This site on an N-acetyltransferase from Halolactibacillus asks a binder to satisfy mixed chemistry. Nonpolar side chains lie among charged ones and exposed backbone groups, so covering the greasy patches also means finding partners for polar atoms that lose their water.

Target sequence: MDIIKATTHKEREDAFSVREAVFINEQGVDASIERDALDDTATHIIGYINQSPVACLRFTSYSQAAKVQRMAVIKAHREEGLGKKLMLEAEVHMKQAGFTKSILHAQTHAAGFYQQLGYTKVSKPFLEANIAHVAMEKNL

Starting minibinder, 66 residues: MTKEEAVEAFRSFMANPYDDEAFAAQLMQHLLDAGMSEEDFEKIQKASEEGDVEKIDALLQAFLRQ

In silico complex, binder last:
Amino acid sequence: MDIIKATTHKEREDAFSVREAVFINEQGVDASIERDALDDTATHIIGYINQSPVACLRFTSYSQAAKVQRMAVIKAHREEGLGKKLMLEAEVHMKQAGFTKSILHAQTHAAGFYQQLGYTKVSKPFLEANIAHVAMEKNL
Amino acid sequence: MTKEEAVEAFRSFMANPYDDEAFAAQLMQHLLDAGMSEEDFEKIQKASEEGDVEKIDALLQAFLRQ
């Protein structure tokens, strides 16, 4: 998988196409909330296989940390370790942008995935949007 | 959204470990709108606090059979 930071209109639209496939078409998220104002200031990271967009995430500035959101891998390419590869490359871009910390909110059952990437839990489980999440951080 | 569609969407949400907290409320609401009882909805929330994916899946399966 070729992983890049989006710098062109087409590359940004490729990230949005992955999000549409996963969040809107597969998960039924309302299109009116899938895109938001943070998309205009976020750094978008995209993964390609054979020039086709298959994975993405965004990160934004949040209290001097990089907050990861909107991470998606298209269904056909799940369970191939692409999420870990995408996160590791995103961290390179976070460091280049001057961030010293990465943060995210994980579903409680998914914390192990982020722990393998060097994240640590920094909260007890809490209800966020009606399902339990845990806050996690990694020093970059 | 049908019961089957709401359950499948929720399973997709849970199977993607790269969760986005902004969307979880909508996925949970799809289950309620498809007819899930508030009692079973609360059982899912409690199982999620424990990270108990097997219990959540059992609750979704029971919902499908209603």

The binder meets the site mainly with its first three helices and the loop between helices 1 and 2. All structures and outcomes here are computed predictions, with no binding measured. Each step applies one or more swaps to the incumbent, the best design so far, and is judged against it.

The first step is Met1→Arg, at the binder's N-terminus, where methionine only grazes target Gly28. The swap is predicted to be neutral. Arginine makes the same marginal contact, which suggests that the position is too peripheral for the added charge to matter. The starting design remains the incumbent.

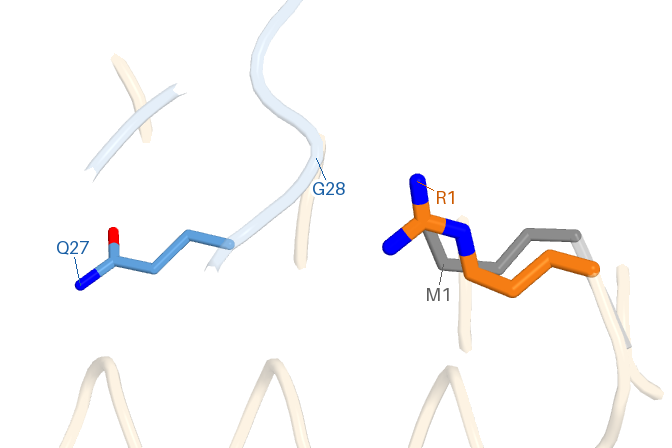
Met1→Arg near target Gln27 and Gly28, with the old side chain in gray, the new one in orange and target residues in blue. These views use one predicted model apiece and draw its polar contacts as dashes; the text counts only contacts that most of the models share.

Leu27→Gln changes a helix 2 residue that lightly brushes target Gln27 and Val29. By the score, the two designs are level. The glutamine rests against target Gln27 and hydrogen-bonds to its backbone, but other contacts go, including the salt bridge from binder Glu21 to target Lys67. Gains and losses may cancel, and leucine stays.

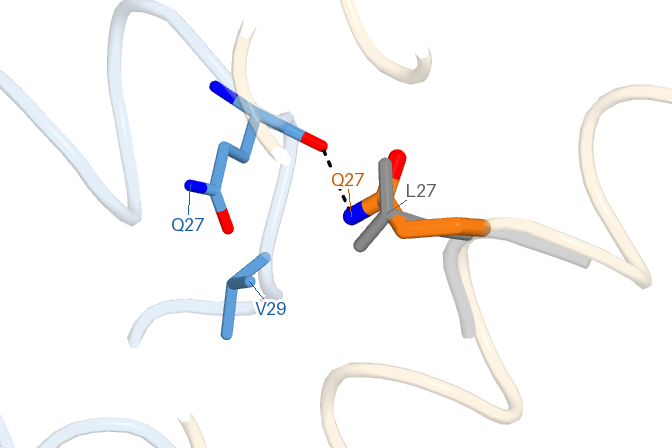
Leu27→Gln beside target Gln27 and Val29.

In helix 3, Ser48→Val replaces a serine that lies against target Ile131 and hydrogen-bonds to the backbone of Ala132. The variant is inferior by the score and is dropped. It cannot be placed reliably on the target, so there are no new contacts to read. Losing the hydroxyl while adding a branch close to the backbone is a possible cause.

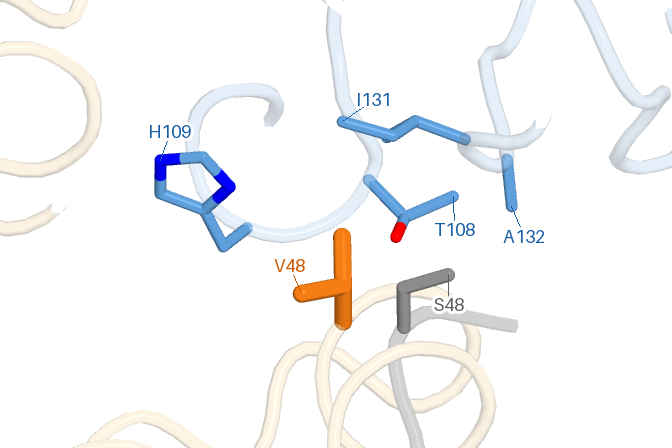
Ser48→Val with target Thr108, His109, Ile131 and Ala132.

The next step is Phe23→Tyr/Glu49→Met. Binder Phe23, in helix 2, nestles among target Phe23, Val29, Ile33, Glu34 and Arg70, while Glu49 in helix 3 touches target Ala132. Together the swaps are predicted to be neutral, and neither is kept. Tyrosine adds hydrogen bonds to target Glu34 and Arg70 but leaves Ile33, and methionine extends to target Pro125, Phe126 and Leu127. More contacts need not make a better design, although one swap could be masking the other.

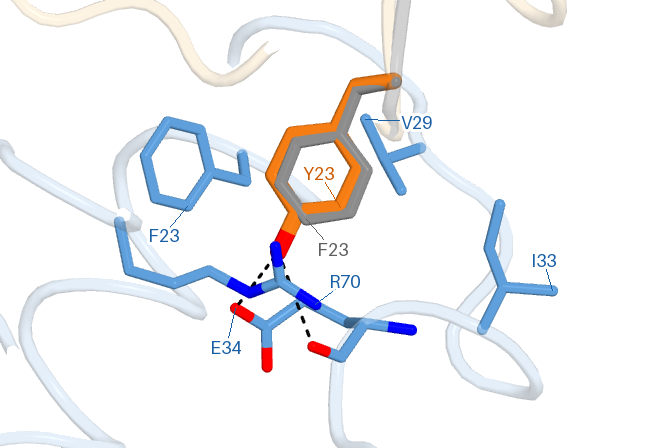
Phe23→Tyr among target Phe23, Val29, Ile33, Glu34 and Arg70.

Tyr18→Gln alters the binder loop after helix 1, where the ring contacts target Met71, Val73, Gly83 and Phe113. The score hardly moves, and the incumbent stands. Glutamine only skims the target, around Val68 to Met71 among other places. The tyrosine's extensive packing therefore seems to bring little net benefit.

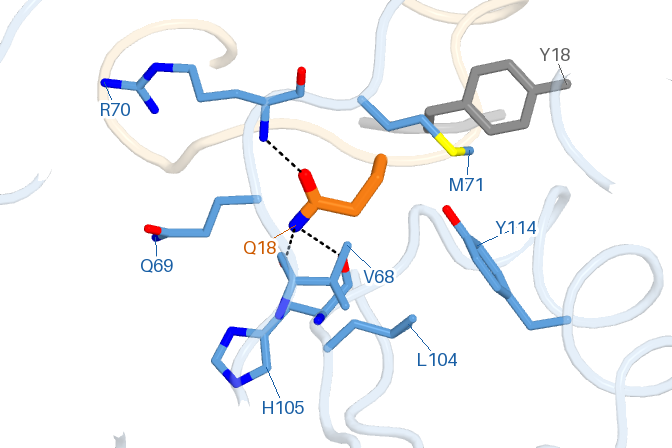
Tyr18→Gln with target Val68 to Met71, Leu104, His105 and Tyr114.

Phe23→Val takes the binder's ring out of its pocket between target Phe23, Val29, Ile33, Glu34 and Arg70. The prediction is neutral, and the swap is not adopted. Valine reaches only target Phe23 and Val29, and binder Ala24 and Ala25 lose contacts with target Ala129. The contacts do not explain why these losses are tolerated.

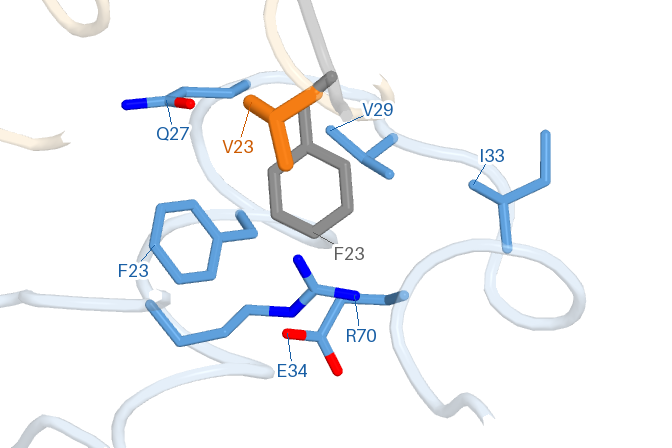
Phe23→Val with target Phe23, Gln27, Val29, Ile33, Glu34 and Arg70.

Asp19→Thr/Ser48→Met changes both the loop and helix 3. The aspartate touches target Gln107 and hydrogen-bonds to His133, and the serine bonds to the target's Ala132 backbone. This pair is neither superior nor inferior by the score, so it is set aside. Threonine bonds to the backbone of target Val68 and meets Leu104 and Tyr114. Methionine keeps contact with target Ile131 and bonds through its own backbone to Thr108. Position 48 can thus do without its hydroxyl, at least in this combination.

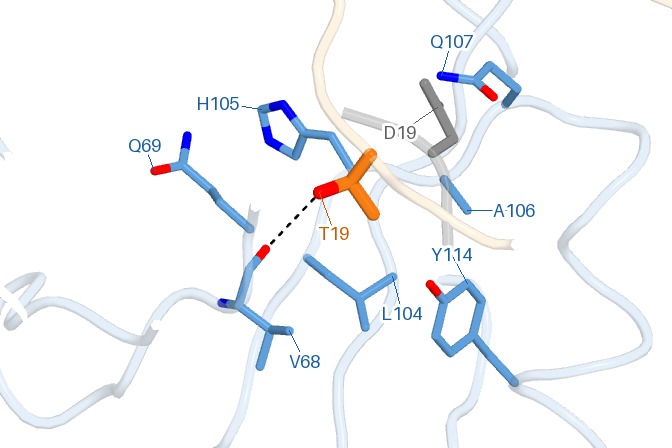
Asp19→Thr with target Val68, Gln69, Leu104 to Gln107 and Tyr114.

Ala25→Ser/Gly51→Ala enlarges two small binder residues. Ala25, in helix 2, sits against target Ala129 with a hydrogen bond between their backbones, and Gly51, in the loop after helix 3, just reaches target Thr108 and His109. The effect is predicted to be neutral. Serine preserves the Ala129 contacts, as expected for a main-chain bond, and the new alanine settles against Thr108 and His109, apparently adding too little to matter. Neither is carried forward.

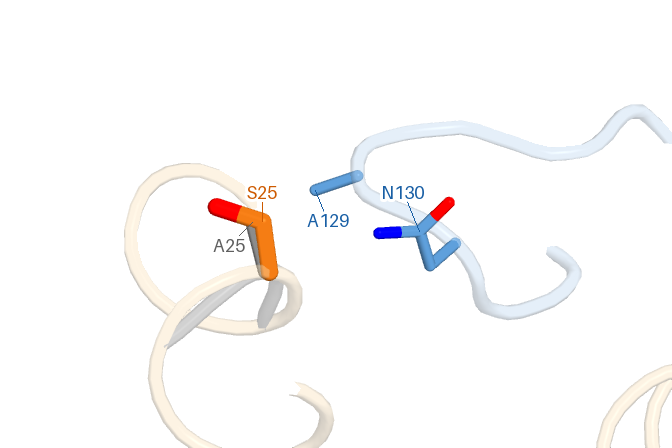
Ala25→Ser next to target Ala129 and Asn130.

Tyr18→Met/Ala24→Gly replaces the loop tyrosine that lies on target Met71, Val73, Gly83 and Phe113, along with a helix 2 alanine that touches target Ala129. The result is far superior by the score and becomes the incumbent. Methionine retains only the Met71 contact, glycine is scarcely in touch with target Ala129 and Ile131, and binder Ser48 parts from Ile131. Added contacts do not account for the gain. Less bulk and more flexibility may let this segment seat more comfortably, but neither swap can be credited alone.

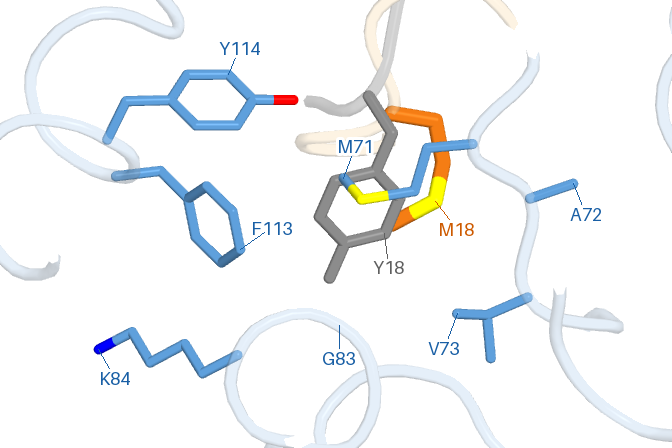
Tyr18→Met with target Met71 to Val73, Gly83, Lys84, Phe113 and Tyr114.

Phe41→Trp enlarges a helix 3 ring that rests on target Asn130. This swap is predicted to be beneficial and joins the incumbent. Tryptophan lies against target Ile131, which binder Met28 ceases to touch, and binder Gln45 gains contact with target Leu127. The broader indole probably gives better cover to the nonpolar part of this stretch of the target.

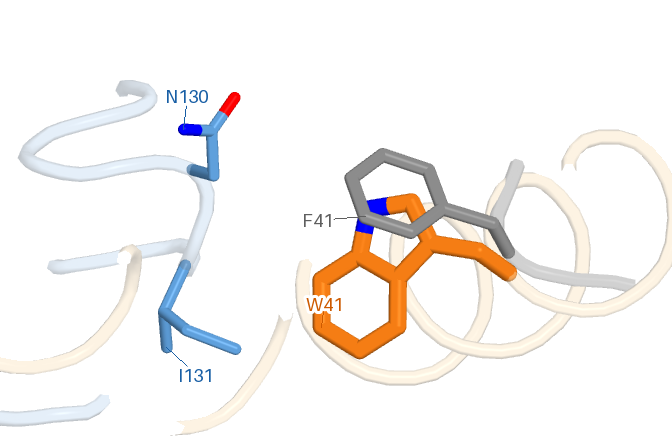
Phe41→Trp beside target Asn130 and Ile131.

Phe23→Ile returns to the binder ring enclosed by target Phe23, Val29, Ile33, Glu34 and Arg70. By the score the variant is far inferior, and it is discarded. Isoleucine misses Ile33 and Glu34, and amid other shifts binder Phe10 loses target Ile131. Since valine is tolerated in the starting design, the ring may matter more once the rest of the interface has improved.

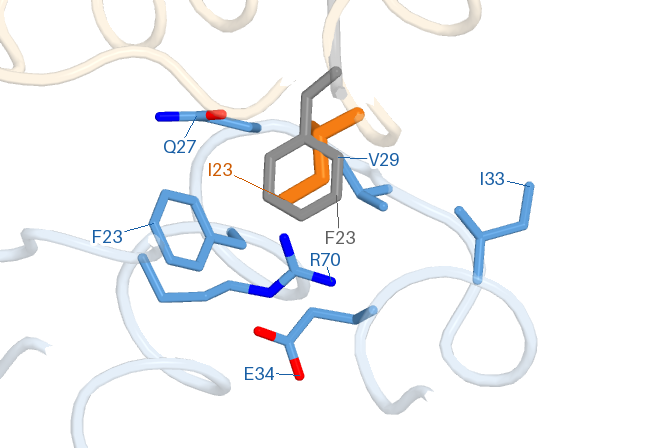
Phe23→Ile with target Phe23, Gln27, Val29, Ile33, Glu34 and Arg70.

Phe23→Met puts a flexible, unbranched chain in place of the same binder ring in the same pocket. It is predicted to be strongly deleterious, so phenylalanine stays. Methionine keeps target Phe23, Val29, Glu34 and Arg70 but, like isoleucine, misses Ile33. In this incumbent, hydrophobicity alone seems a poor substitute for the ring's breadth and rigidity.

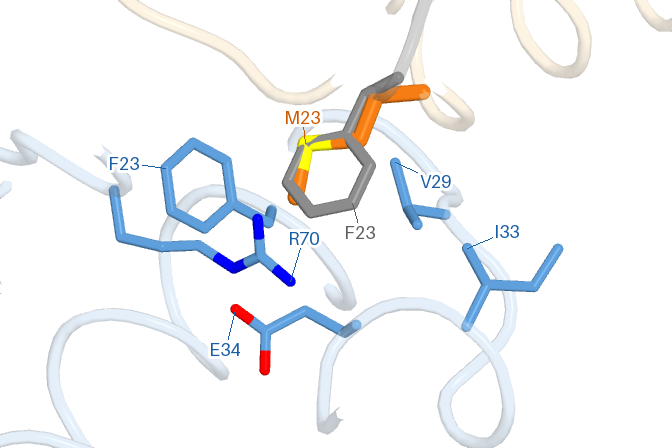
Phe23→Met among target Phe23, Val29, Ile33, Glu34 and Arg70.

Ala25→Ile adds bulk where helix 2 touches target Ala129 and bonds to its backbone. The design is inferior by the score and is not retained. The backbone bond survives, and isoleucine also reaches target Asn130, so no lost contact explains the decline. With serine tolerated earlier as part of a pair, a large branched side chain may simply crowd this close approach.

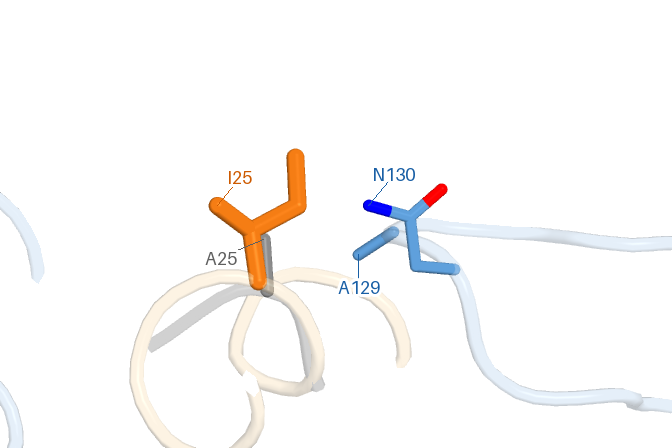
Ala25→Ile next to target Ala129 and Asn130.

In Gly24→Met/Ser48→Leu, the outgoing glycine makes glancing contact with target Ala129 and Ile131, and the serine bonds to the backbone of target Ala132. The pair is predicted to be highly deleterious and is rejected. No dependable binding arrangement emerges. Both positions lie near target Ile131, so crowding is plausible, but the blame cannot be divided, and position 48 has accepted methionine in another setting.

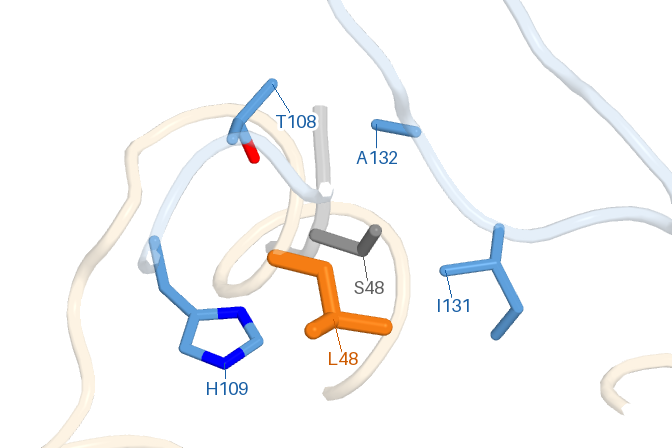
Ser48→Leu with target Thr108, His109, Ile131 and Ala132.

Phe23→Tyr, now on its own, adds a hydroxyl to the binder ring that spans target Phe23, Val29, Ile33, Glu34 and Arg70. The score places it as inferior to the incumbent, which stands. Tyrosine keeps all those neighbours and hydrogen-bonds to Glu34 and Arg70. These bonds may not repay the cost of stripping water from the polar groups. The earlier neutral result comes from a different background and includes a second swap.

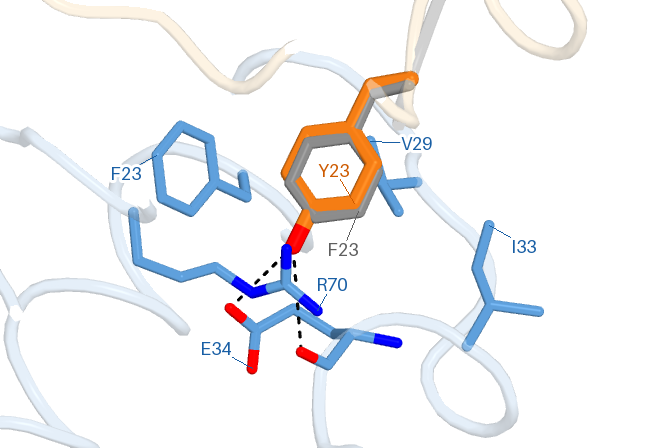
Phe23→Tyr with target Phe23, Val29, Ile33, Glu34 and Arg70.

Met28→Leu changes a helix 2 side chain that leans on target Asn130. The predicted effect is strongly deleterious, and methionine is retained. Leucine still touches Asn130, and the backbones of binder Pro17 and Met18 even gain hydrogen bonds to target Tyr114. The contacts leave this large drop unexplained, though methionine's slender shape may fit better.

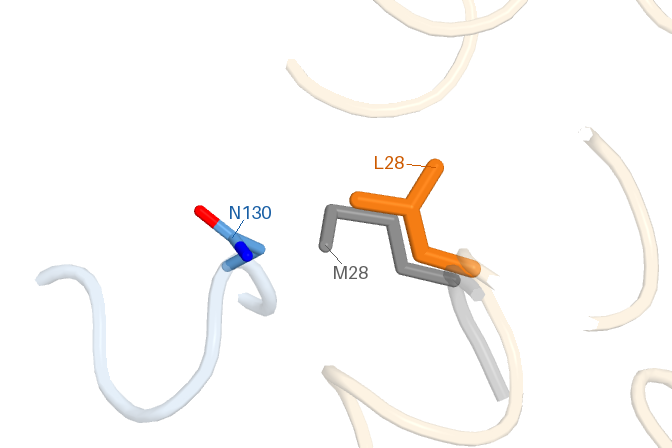
Met28→Leu beside target Asn130.

Glu50→Ile removes a charge from helix 3, at a position only faintly in contact with target Thr108. It comes out inferior by the score and is left behind. Isoleucine is just as remote from the target. The cost may lie within the binder, since glutamate generally suits an exposed helical position better than a branched hydrophobic residue does.

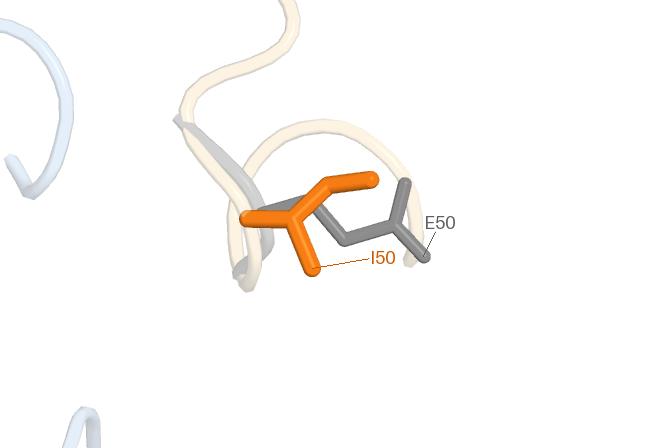
Glu50→Ile, with no target residue near enough to be drawn.

Asp19→Gly removes a binder loop side chain. In the incumbent, this aspartate touches and hydrogen-bonds to target Tyr114, and its backbone bonds to that of target Met71. The swap is predicted to be beneficial and is kept. Glycine gives up those contacts and merely brushes target Gln107, but binder Asn16 now meets target Ala110 and Phe113, and the backbone of binder Met18 bonds to target Gln27. Glycine's freedom probably lets the loop resettle, which fits the lack of gain from the earlier pair containing threonine.

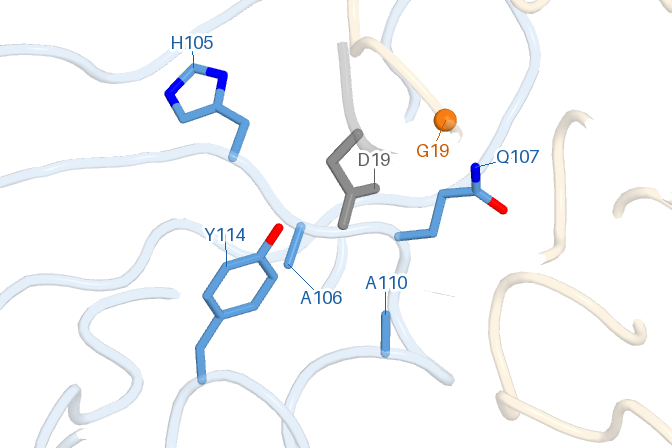
Asp19→Gly with target His105 to Gln107, Ala110 and Tyr114.

The best design overall carries Tyr18→Met/Asp19→Gly/Ala24→Gly/Phe41→Trp. It is far superior to the start by the score, and its interface is predicted with confidence.

Final sequence: MTKEEAVEAFRSFMANPMGDEAFGAQLMQHLLDAGMSEEDWEKIQKASEEGDVEKIDALLQAFLRQ

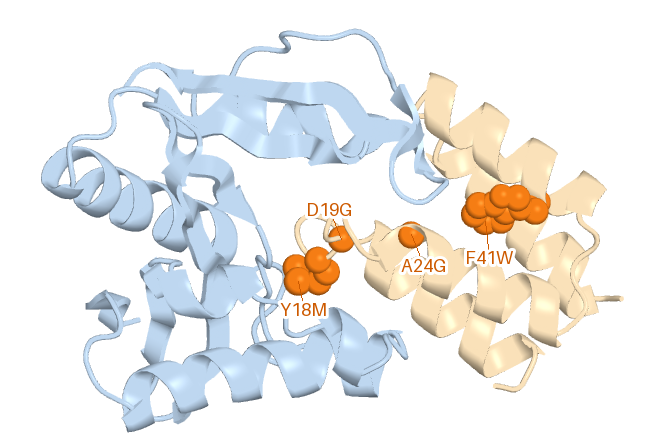
The final complex, with the target in pale blue, the binder in pale orange and side chains that differ from the start as orange spheres.

The predictions favor a binder that combines a pliable loop with well-fitted nonpolar side chains. That means glycine at binder position 19, and Met18 together with Gly24. Position 23 does best with phenylalanine, filling the pocket of target Phe23, Val29, Ile33, Glu34 and Arg70, while binder Met28 and Trp41 cover the target's Asn130 and Ile131 stretch. Small residues suit binder positions 25 and 48, where alanine and serine bond to the backbone of target Ala129 and Ala132. The modelled interface also includes salt bridges from binder Asp20 and Glu21 to target Arg70 and Lys67, and binder Phe10 and Phe13 against target Ile131, though no swap tests these.

In the improved design, the predictions argue against isoleucine, methionine or tyrosine at binder position 23, leucine at 28, isoleucine at 25 or 50, and enlarging 24 and 48 together. They favor fit and flexibility over simply adding hydrogen bonds or contacts.